The target is the SEA domain of mouse transmembrane protease serine 11G.

Target sequence: KTHYYQASFWIPSINYSSDLSKEQSKFRTGLKQKISNEIDVIFQRSSLKHHYVKSQVVNFRPSNDGVKADVLIKFQIPRKNAGTLKRQADNILQEKLQSSQSILKRDASLPYLREMNAAQ

Starting minibinder: MTLKEKVEELKKRMEELKEEFKDNEEGQDQLEFNLKELAKVGGNGDAFLIPIAFMKMVEEDLKEQ

The predicted pose of the binder on its target:
């Protein structure tokens, strides 16, 4: 069973610029890859490593201090094990995003993950 | 292309996928959810990028089965 989530992350170390709105920008593409790689590391080194599939950075939004990134995250897990997936993923993000080693911070205006799946 | 035109194009693509995968009950439910999410976009230009990316993810998964 495939599970889709939407997340928003705050990146205080990067200033919003027009290059982040340009689809063909090397800066935008590079930042998307950096963020996707960080999320990969977070879940691939966690208890969800065998269920994590990928993440995709969709968009950047300006913030008063830095930028916010909209991300889609995909997991694949047997239905019998899916009842705790969101809780486990939220807990992993809470633990890892409180570390000073990541450029990604919690977007405190939002929950960690929003389910993007039909019921069941 | 205007936002309204992009929304209508995405709706049409999702309806085509629903017909193509009509025997996949989970796929039908997921595509219906995607249509509901698209309906929430309204006139918000940047918000449209999420439904597009989301539809592409779902399409890839349906084709892989």
């Amino acid at each position: 069973k495939t599970h889709y989530y939407q997340a928003s992350f705050w990146i205080p170390s990067i200033n919003y610029s027009s290059d982040l709105s340009k689809e063909q920008s090397k800066f935008r593409t590079g930042l998307k890859q950096k963020i996707s790689n960080e999320i990969d590391v977070i879940f691939q080194r966690s208890s969800l490593k065998h269920h994590y599939v990928k993440s995709q950075v969709v968009n950047f939004r300006p913030s008063n201090d830095g930028v916010k990134a909209d991300v889609l995250i995909k997991f694949q897990i047997p239905r019998k094990n899916a009842g705790t997936l969101k809780r486990q993923a939220d807990n992993i993000l809470q633990e890892k995003l409180q570390s000073s080693q990541s450029i990604l911070k919690r977007d405190a205006s939002l929950p960690y993950l929003r389910e993007m799946n039909a019921a069941q | 292309m205007t936002l309204k035109e992009k929304v209508e194009e995405l709706k049409k693509r999702m309806e085509e996928l629903k017909e193509e995968f009509k025997d996949n009950e989970e796929g039908q439910d997921q595509l219906e959810f995607n249509l509901k999410e698209l309906a929430k976009v309204g006139g918000n230009g940047d918000a449209f990028l999420i439904p597009i990316a989301f539809m592409k993810m779902v399409e890839e998964d349906l084709k892989e089965q």

All structures and binding effects here are computed rather than measured, and would need experiments to confirm them.

The binder's Ala53 rests against the target's Val58. If my budget only covers mutants that improve binding, does A53R qualify?

Prediction: It doesn't; binding goes down, and the start remains the running best. Arginine still touches target Val58, but binder Glu60 loses its salt bridge to target Lys54. A long, charged side chain may suit this hydrophobic spot poorly.

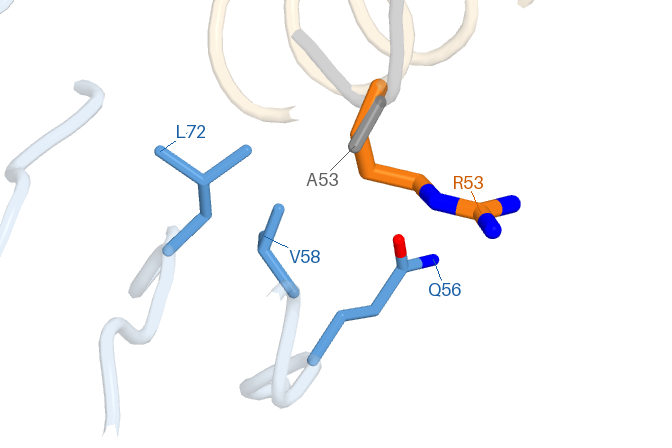
A53R, with the old side chain in gray, the new one in orange, and target Gln56, Val58 and Leu72 in blue. These views use one predicted model apiece and draw its polar contacts as dashes; the text follows the consensus of the predictions, so the two can differ.

Binder Glu37 forms a salt bridge with target Arg114 and leans on Met116. Would swapping in E37D be an upgrade?

Prediction: No, a downgrade. Aspartate only grazes target Arg114 and Gln120, and the binder shifts. The charge is unchanged, so the likely problem is reach: aspartate is one carbon shorter.

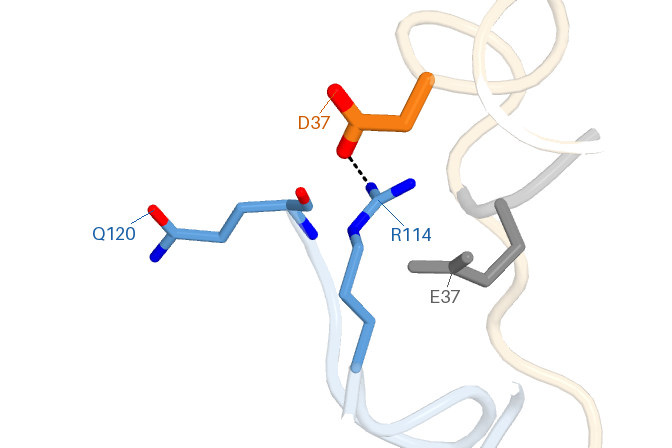
E37D near target Arg114 and Gln120, with the old binder laid onto the new pose.

Binder Phe33 covers target Met116 through Ala118, and binder Leu49 meets target Asn59. Binder Asp61 hydrogen-bonds to target Tyr4 and pairs with Lys74. Is the effect of F33T, L49M and D61F on affinity positive, negative, or null?

Prediction: Strongly negative. The binder has no reliable placement on the target. Losing an aromatic contact and a salt bridge could both hurt, but the edits can't be judged separately.

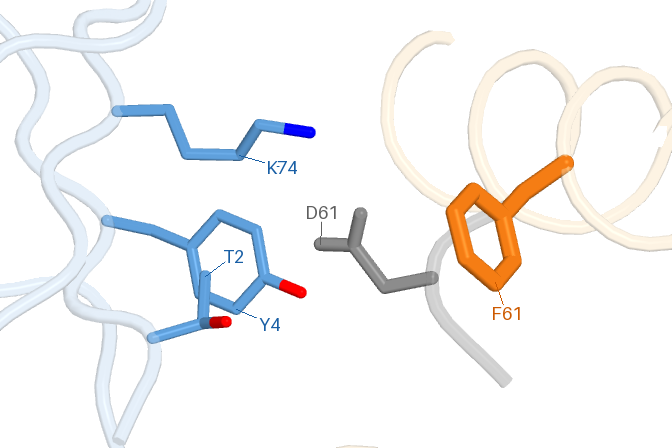
D61F laid onto the earlier pose, near target Thr2, Tyr4 and Lys74.

What does F33L do to binding, replacing the binder ring that spans target Met116, Asn117 and Ala118?

Prediction: Unfavourable; binding suffers. Leucine keeps only Asn117 of the three, and binder Gln30 loses its hydrogen bond to the backbone of target Met116. A broad ring probably covers this loop better.

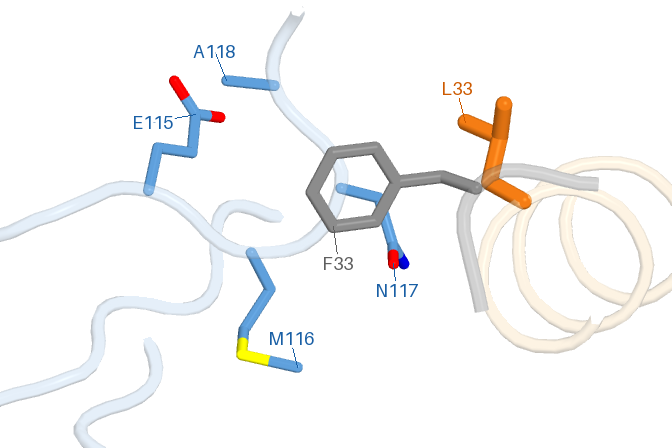
F33L beside the target loop from Glu115 to Ala118.

Binder Gln30 and Phe54 both contact target Tyr4 and Met116, while binder Gly45 has no steady partner. Do Q30L, G45P and F54L together earn a place in the budget?

Prediction: They don't; binding goes down. Leu54 keeps both partners, while Leu30 moves to target Asn117 and cannot make glutamine's hydrogen bond. That loss, or proline in a helix, could be responsible.

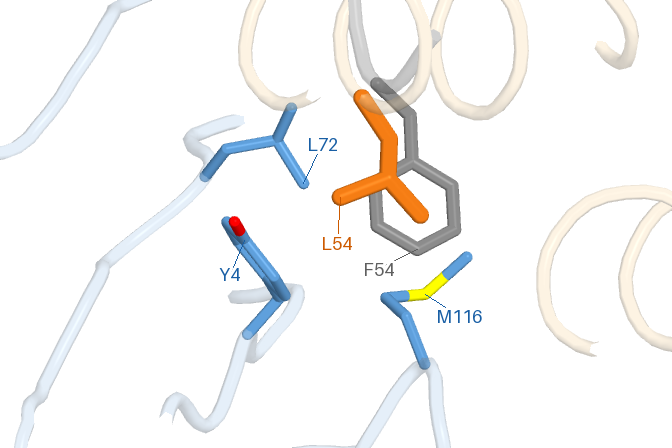
F54L among target Tyr4, Leu72 and Met116.

Binder Ile50 sits against target Gln6 and Asp70. Suppose someone swaps in I50W. Is that an upgrade?

Prediction: No, a downgrade. Tryptophan keeps both partners and adds target Val58, Val71 and Leu72, but binder Asp61 packs less closely against target Lys74. The bulky ring may disturb how the helix sits, so touching more need not mean fitting better.

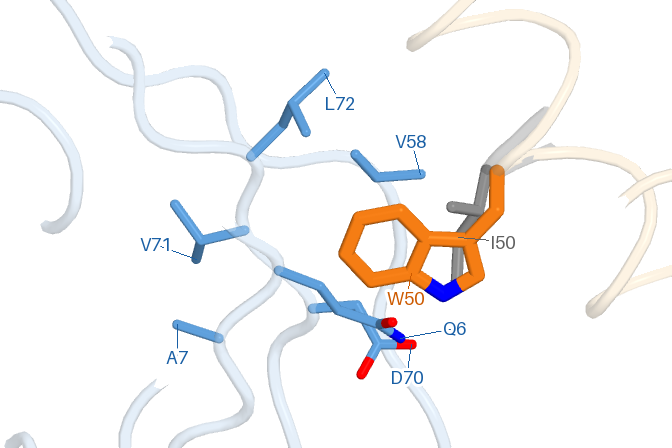
I50W with target Gln6, Val58, Asp70, Val71 and Leu72.

Along the binder's third helix, Ala53 meets target Val58, Met57 meets target Tyr4, Gln56 and Leu72, and Asp61 holds target Tyr4 and Lys74. Is the combined effect of A53I, M57V and D61A positive, negative, or null?

Prediction: Negative, by a wide margin. No dependable binding arrangement emerges. Methionine's reach and aspartate's charge disappear together, plausibly undermining this face of the helix, though no single edit can be blamed.

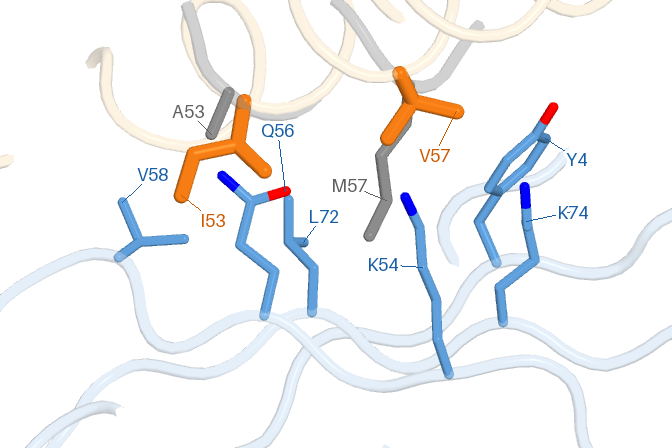
M57V and A53I laid onto the earlier pose, near target Tyr4, Gln56, Val58 and Leu72.

Binder Phe54 nestles against target Tyr4 and Met116. How would you characterise the effect of F54I?

Prediction: Neutral; binding is about the same, and the edit is not kept. Isoleucine retains both partners and adds target Leu72, while other contacts come and go. An aromatic ring seems dispensable here.

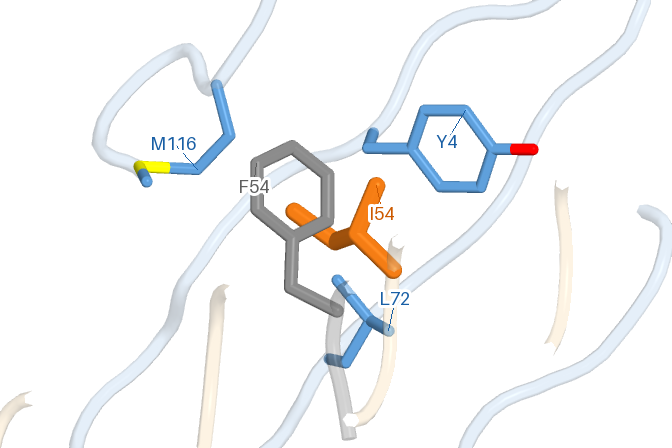
F54I among target Tyr4, Leu72 and Met116.

Binder Asp61 has a hydrogen bond to target Tyr4 and a salt bridge to Lys74. With money only for improvements, does D61L qualify?

Prediction: It doesn't; binding drops sharply, and the binder's position becomes uncertain. Leucine has roughly aspartate's shape but can make neither interaction, suggesting that the polar chemistry is what matters.

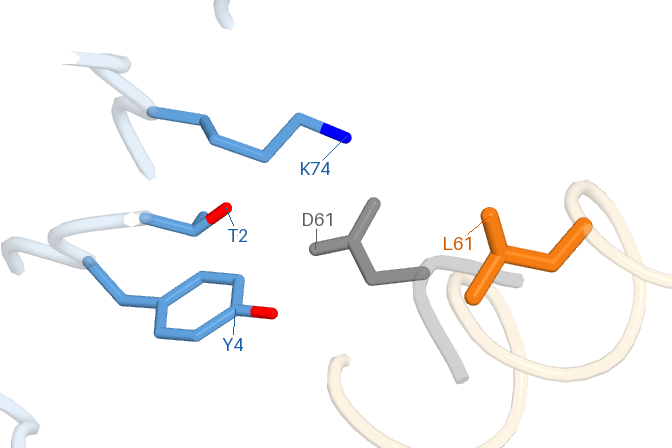
D61L laid onto the earlier pose, near target Thr2, Tyr4 and Lys74.

On the binder, Glu26 pairs with target Arg79, Phe33 covers the target's Met116 loop, and Val58 touches target Tyr4. Would E26Y, F33I and V58H be an upgrade?

Prediction: No, a large downgrade, with no convincing complex. The mutant removes a charge pair, gives up the ring at 33 and makes a hydrophobic contact more polar. Any of these could contribute.

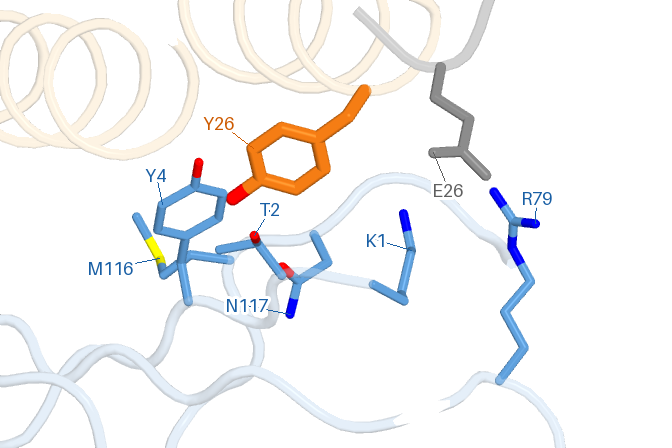
E26Y laid onto the earlier pose, with target residues including Lys1, Thr2 and Arg79.

Is the effect of F54W, which enlarges the binder ring facing target Tyr4 and Met116, positive, negative, or null?

Prediction: Negative. Tryptophan keeps both partners and reaches target Leu72, but binder Glu37 loses contact with target Met116. The larger ring may crowd this patch.

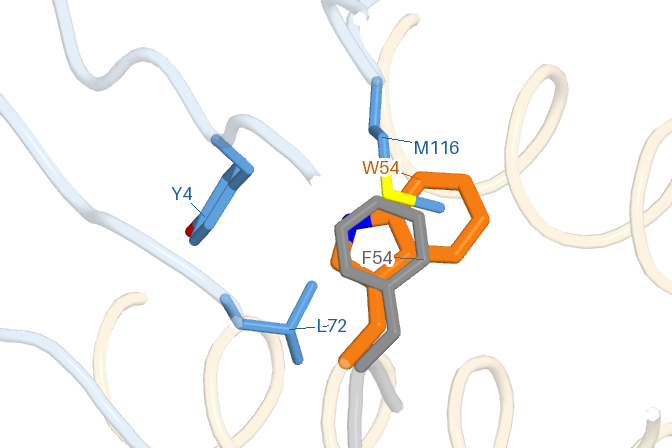
F54W among target Tyr4, Leu72 and Met116.

Binder Phe54 still lies against target Tyr4 and Met116 in the running best. How does F54L alone affect binding?

Prediction: Favourably; binding improves, and this mutant becomes the running best. Leucine touches the same two residues and nothing is gained elsewhere, so the contacts don't explain the result; a smaller side chain may simply fit more comfortably. The earlier mutant containing F54L therefore probably suffers from Q30L, G45P or both.

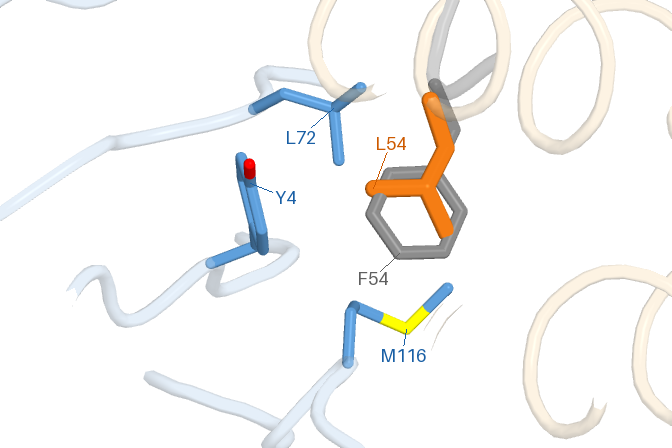
F54L beside target Tyr4, Leu72 and Met116.

On the binder, Gly27 has no steady partner, Leu54 touches target Tyr4 and Met116, and Asp61 holds target Tyr4 and Lys74. Do G27A, L54F and D61E make the budget?

Prediction: They don't; binding falls steeply. Glu61 keeps the salt bridge but hydrogen-bonds to target Thr2 and Gln76 instead of Tyr4. Restoring Phe54 probably costs something, and glutamate's extra length may add to it, though that edit isn't isolated.

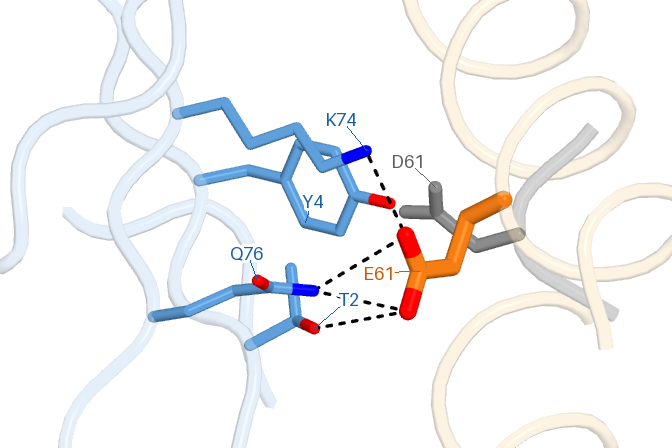
D61E with target Thr2, Tyr4, Lys74 and Gln76.

Binder Ile52, in the third helix, makes no lasting contact with the target. Suppose someone swaps in I52D. Is that an upgrade?

Prediction: Yes, a large upgrade, and I52D joins F54L in the running best. Aspartate has no steady target partner either, though binder Gln30 gains a hydrogen bond to target Asn117. The contacts hardly explain so large a gain. Perhaps a charged residue here favours the binder's own fold.

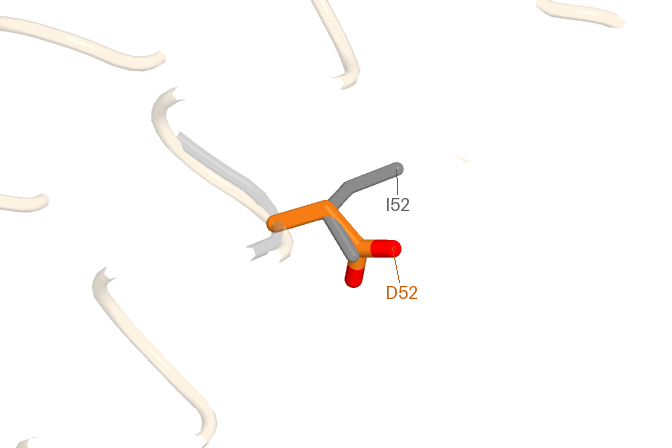
I52D, with no target residue close enough to draw.

Binder Glu37 reaches target Arg114 and Met116. Is the effect of E37S on affinity positive, negative, or null?

Prediction: Strongly negative. Serine only brushes target Met116 and Asn117, the binder shifts, and binder Glu26 loses its salt bridge to target Arg79. Together with E37D, this suggests that a long acidic side chain holds the second helix in place.

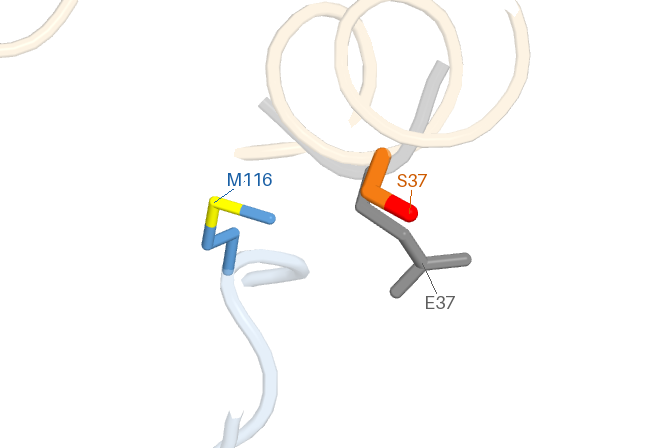
E37S near target Met116, with the old binder laid onto the new pose.

Binder Phe48, Pro51 and Asp52 all lack steady target contacts. How would you characterise F48A, P51V and D52E together?

Prediction: Favourable; binding improves, and all three enter the running best. None engages the target directly, but binder Asp46 now hydrogen-bonds to target Asn59 and touches Arg61. Binder Gln30 trades its bond to target Asn117 for one to the backbone of Ala118. Removing proline may regularise the third helix, although credit belongs to the group.

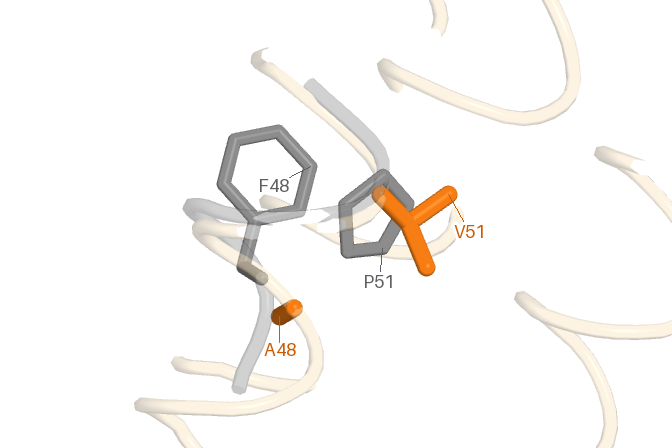
F48A and P51V, with no target residue close enough to draw.

Binder Asp61 still links target Tyr4 and Lys74. On a budget reserved for better binding, does D61I qualify?

Prediction: It doesn't; binding goes far down, and no trustworthy placement remains. As with leucine, the likely cause is a hydrophobic side chain facing a hydroxyl and a positive charge that it cannot satisfy.

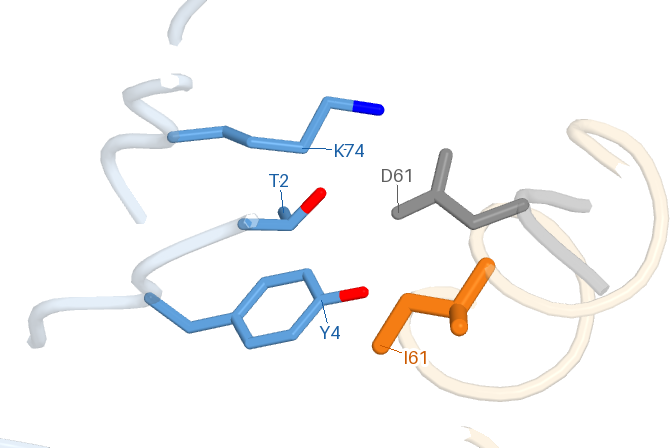
D61I laid onto the earlier pose, near target Thr2, Tyr4 and Lys74.

Binder Gln30 touches target Tyr4 and hydrogen-bonds to the backbone of Met116 and Ala118. Binder Ala39 and Val51 have no steady partners. Would Q30Y, A39S and V51L be an upgrade?

Prediction: No, a downgrade. Tyr30 bonds to the backbone of target Thr2 and lies against Tyr4 and Asn117, while binder Leu51 just skims target Met116. Losing glutamine's bonds to the loop is a plausible cost, but the other edits may share the blame.

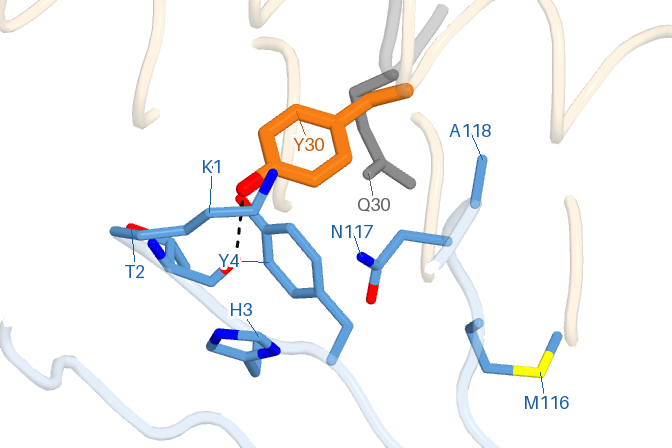
Q30Y with target Thr2, Tyr4, Met116, Asn117 and Ala118.

Binder Leu54 rests on target Tyr4 and Met116. Is the effect of L54I positive, negative, or null?

Prediction: Negative, so leucine stays. Isoleucine keeps target Met116 and gains Leu72 but loses Tyr4. The two side chains are the same size, so the position of the branch probably matters, which also fits F54I merely matching phenylalanine.

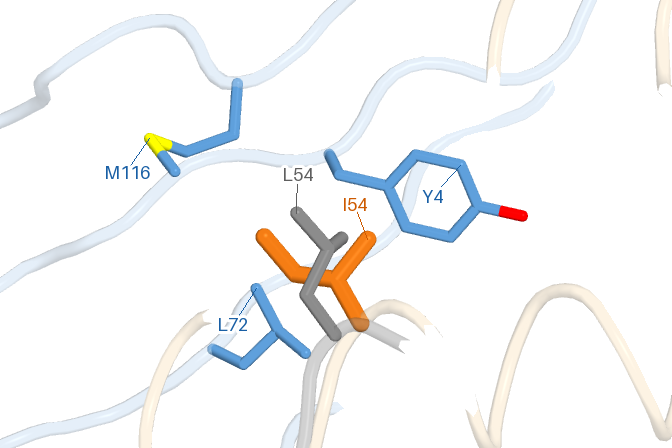
L54I among target Tyr4, Leu72 and Met116.

The best design in the series carries F48A, P51V, I52E and F54L relative to the start. It is predicted to bind far better, with a confidently modelled interface.

Final sequence: MTLKEKVEELKKRMEELKEEFKDNEEGQDQLEFNLKELAKVGGNGDAALIVEALMKMVEEDLKEQ

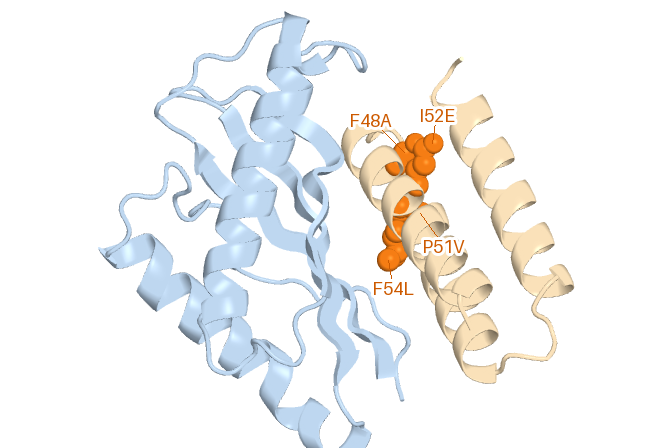
The final complex, with the target in pale blue, the binder in pale orange, and side chains that differ from the start as orange spheres.

So what does this target want? The predictions favour a hydrophobic stripe on the binder's third helix, laid across the target's strands. Binder Leu54, Met57 and Val58 gather around target Tyr4, with binder Leu49, Ile50 and Ala53 extending the stripe. Moderate size seems best: leucine leads at 54, while tryptophan at 50 or 54 and arginine at 53 lower predicted binding.

Around that stripe, they favour polar side chains of the right length. Binder Asp61 serves target Tyr4 and Lys74, and binder Glu37 reaches target Arg114. Along the target's Met116 loop, the best design keeps Phe33 for coverage and Gln30 for backbone hydrogen bonds. Binder Glu26 and Glu60 add salt bridges to target Arg79 and Lys54, though neither is tested alone.

Away from the interface, the predictions favour an acidic residue at binder position 52, with Ala48 and Val51 supported only in combination with Glu52. The changes they argue against most clearly are a hydrophobic residue at 61, a shorter side chain at 37, loss of the ring at 33, and extra bulk in the hydrophobic stripe.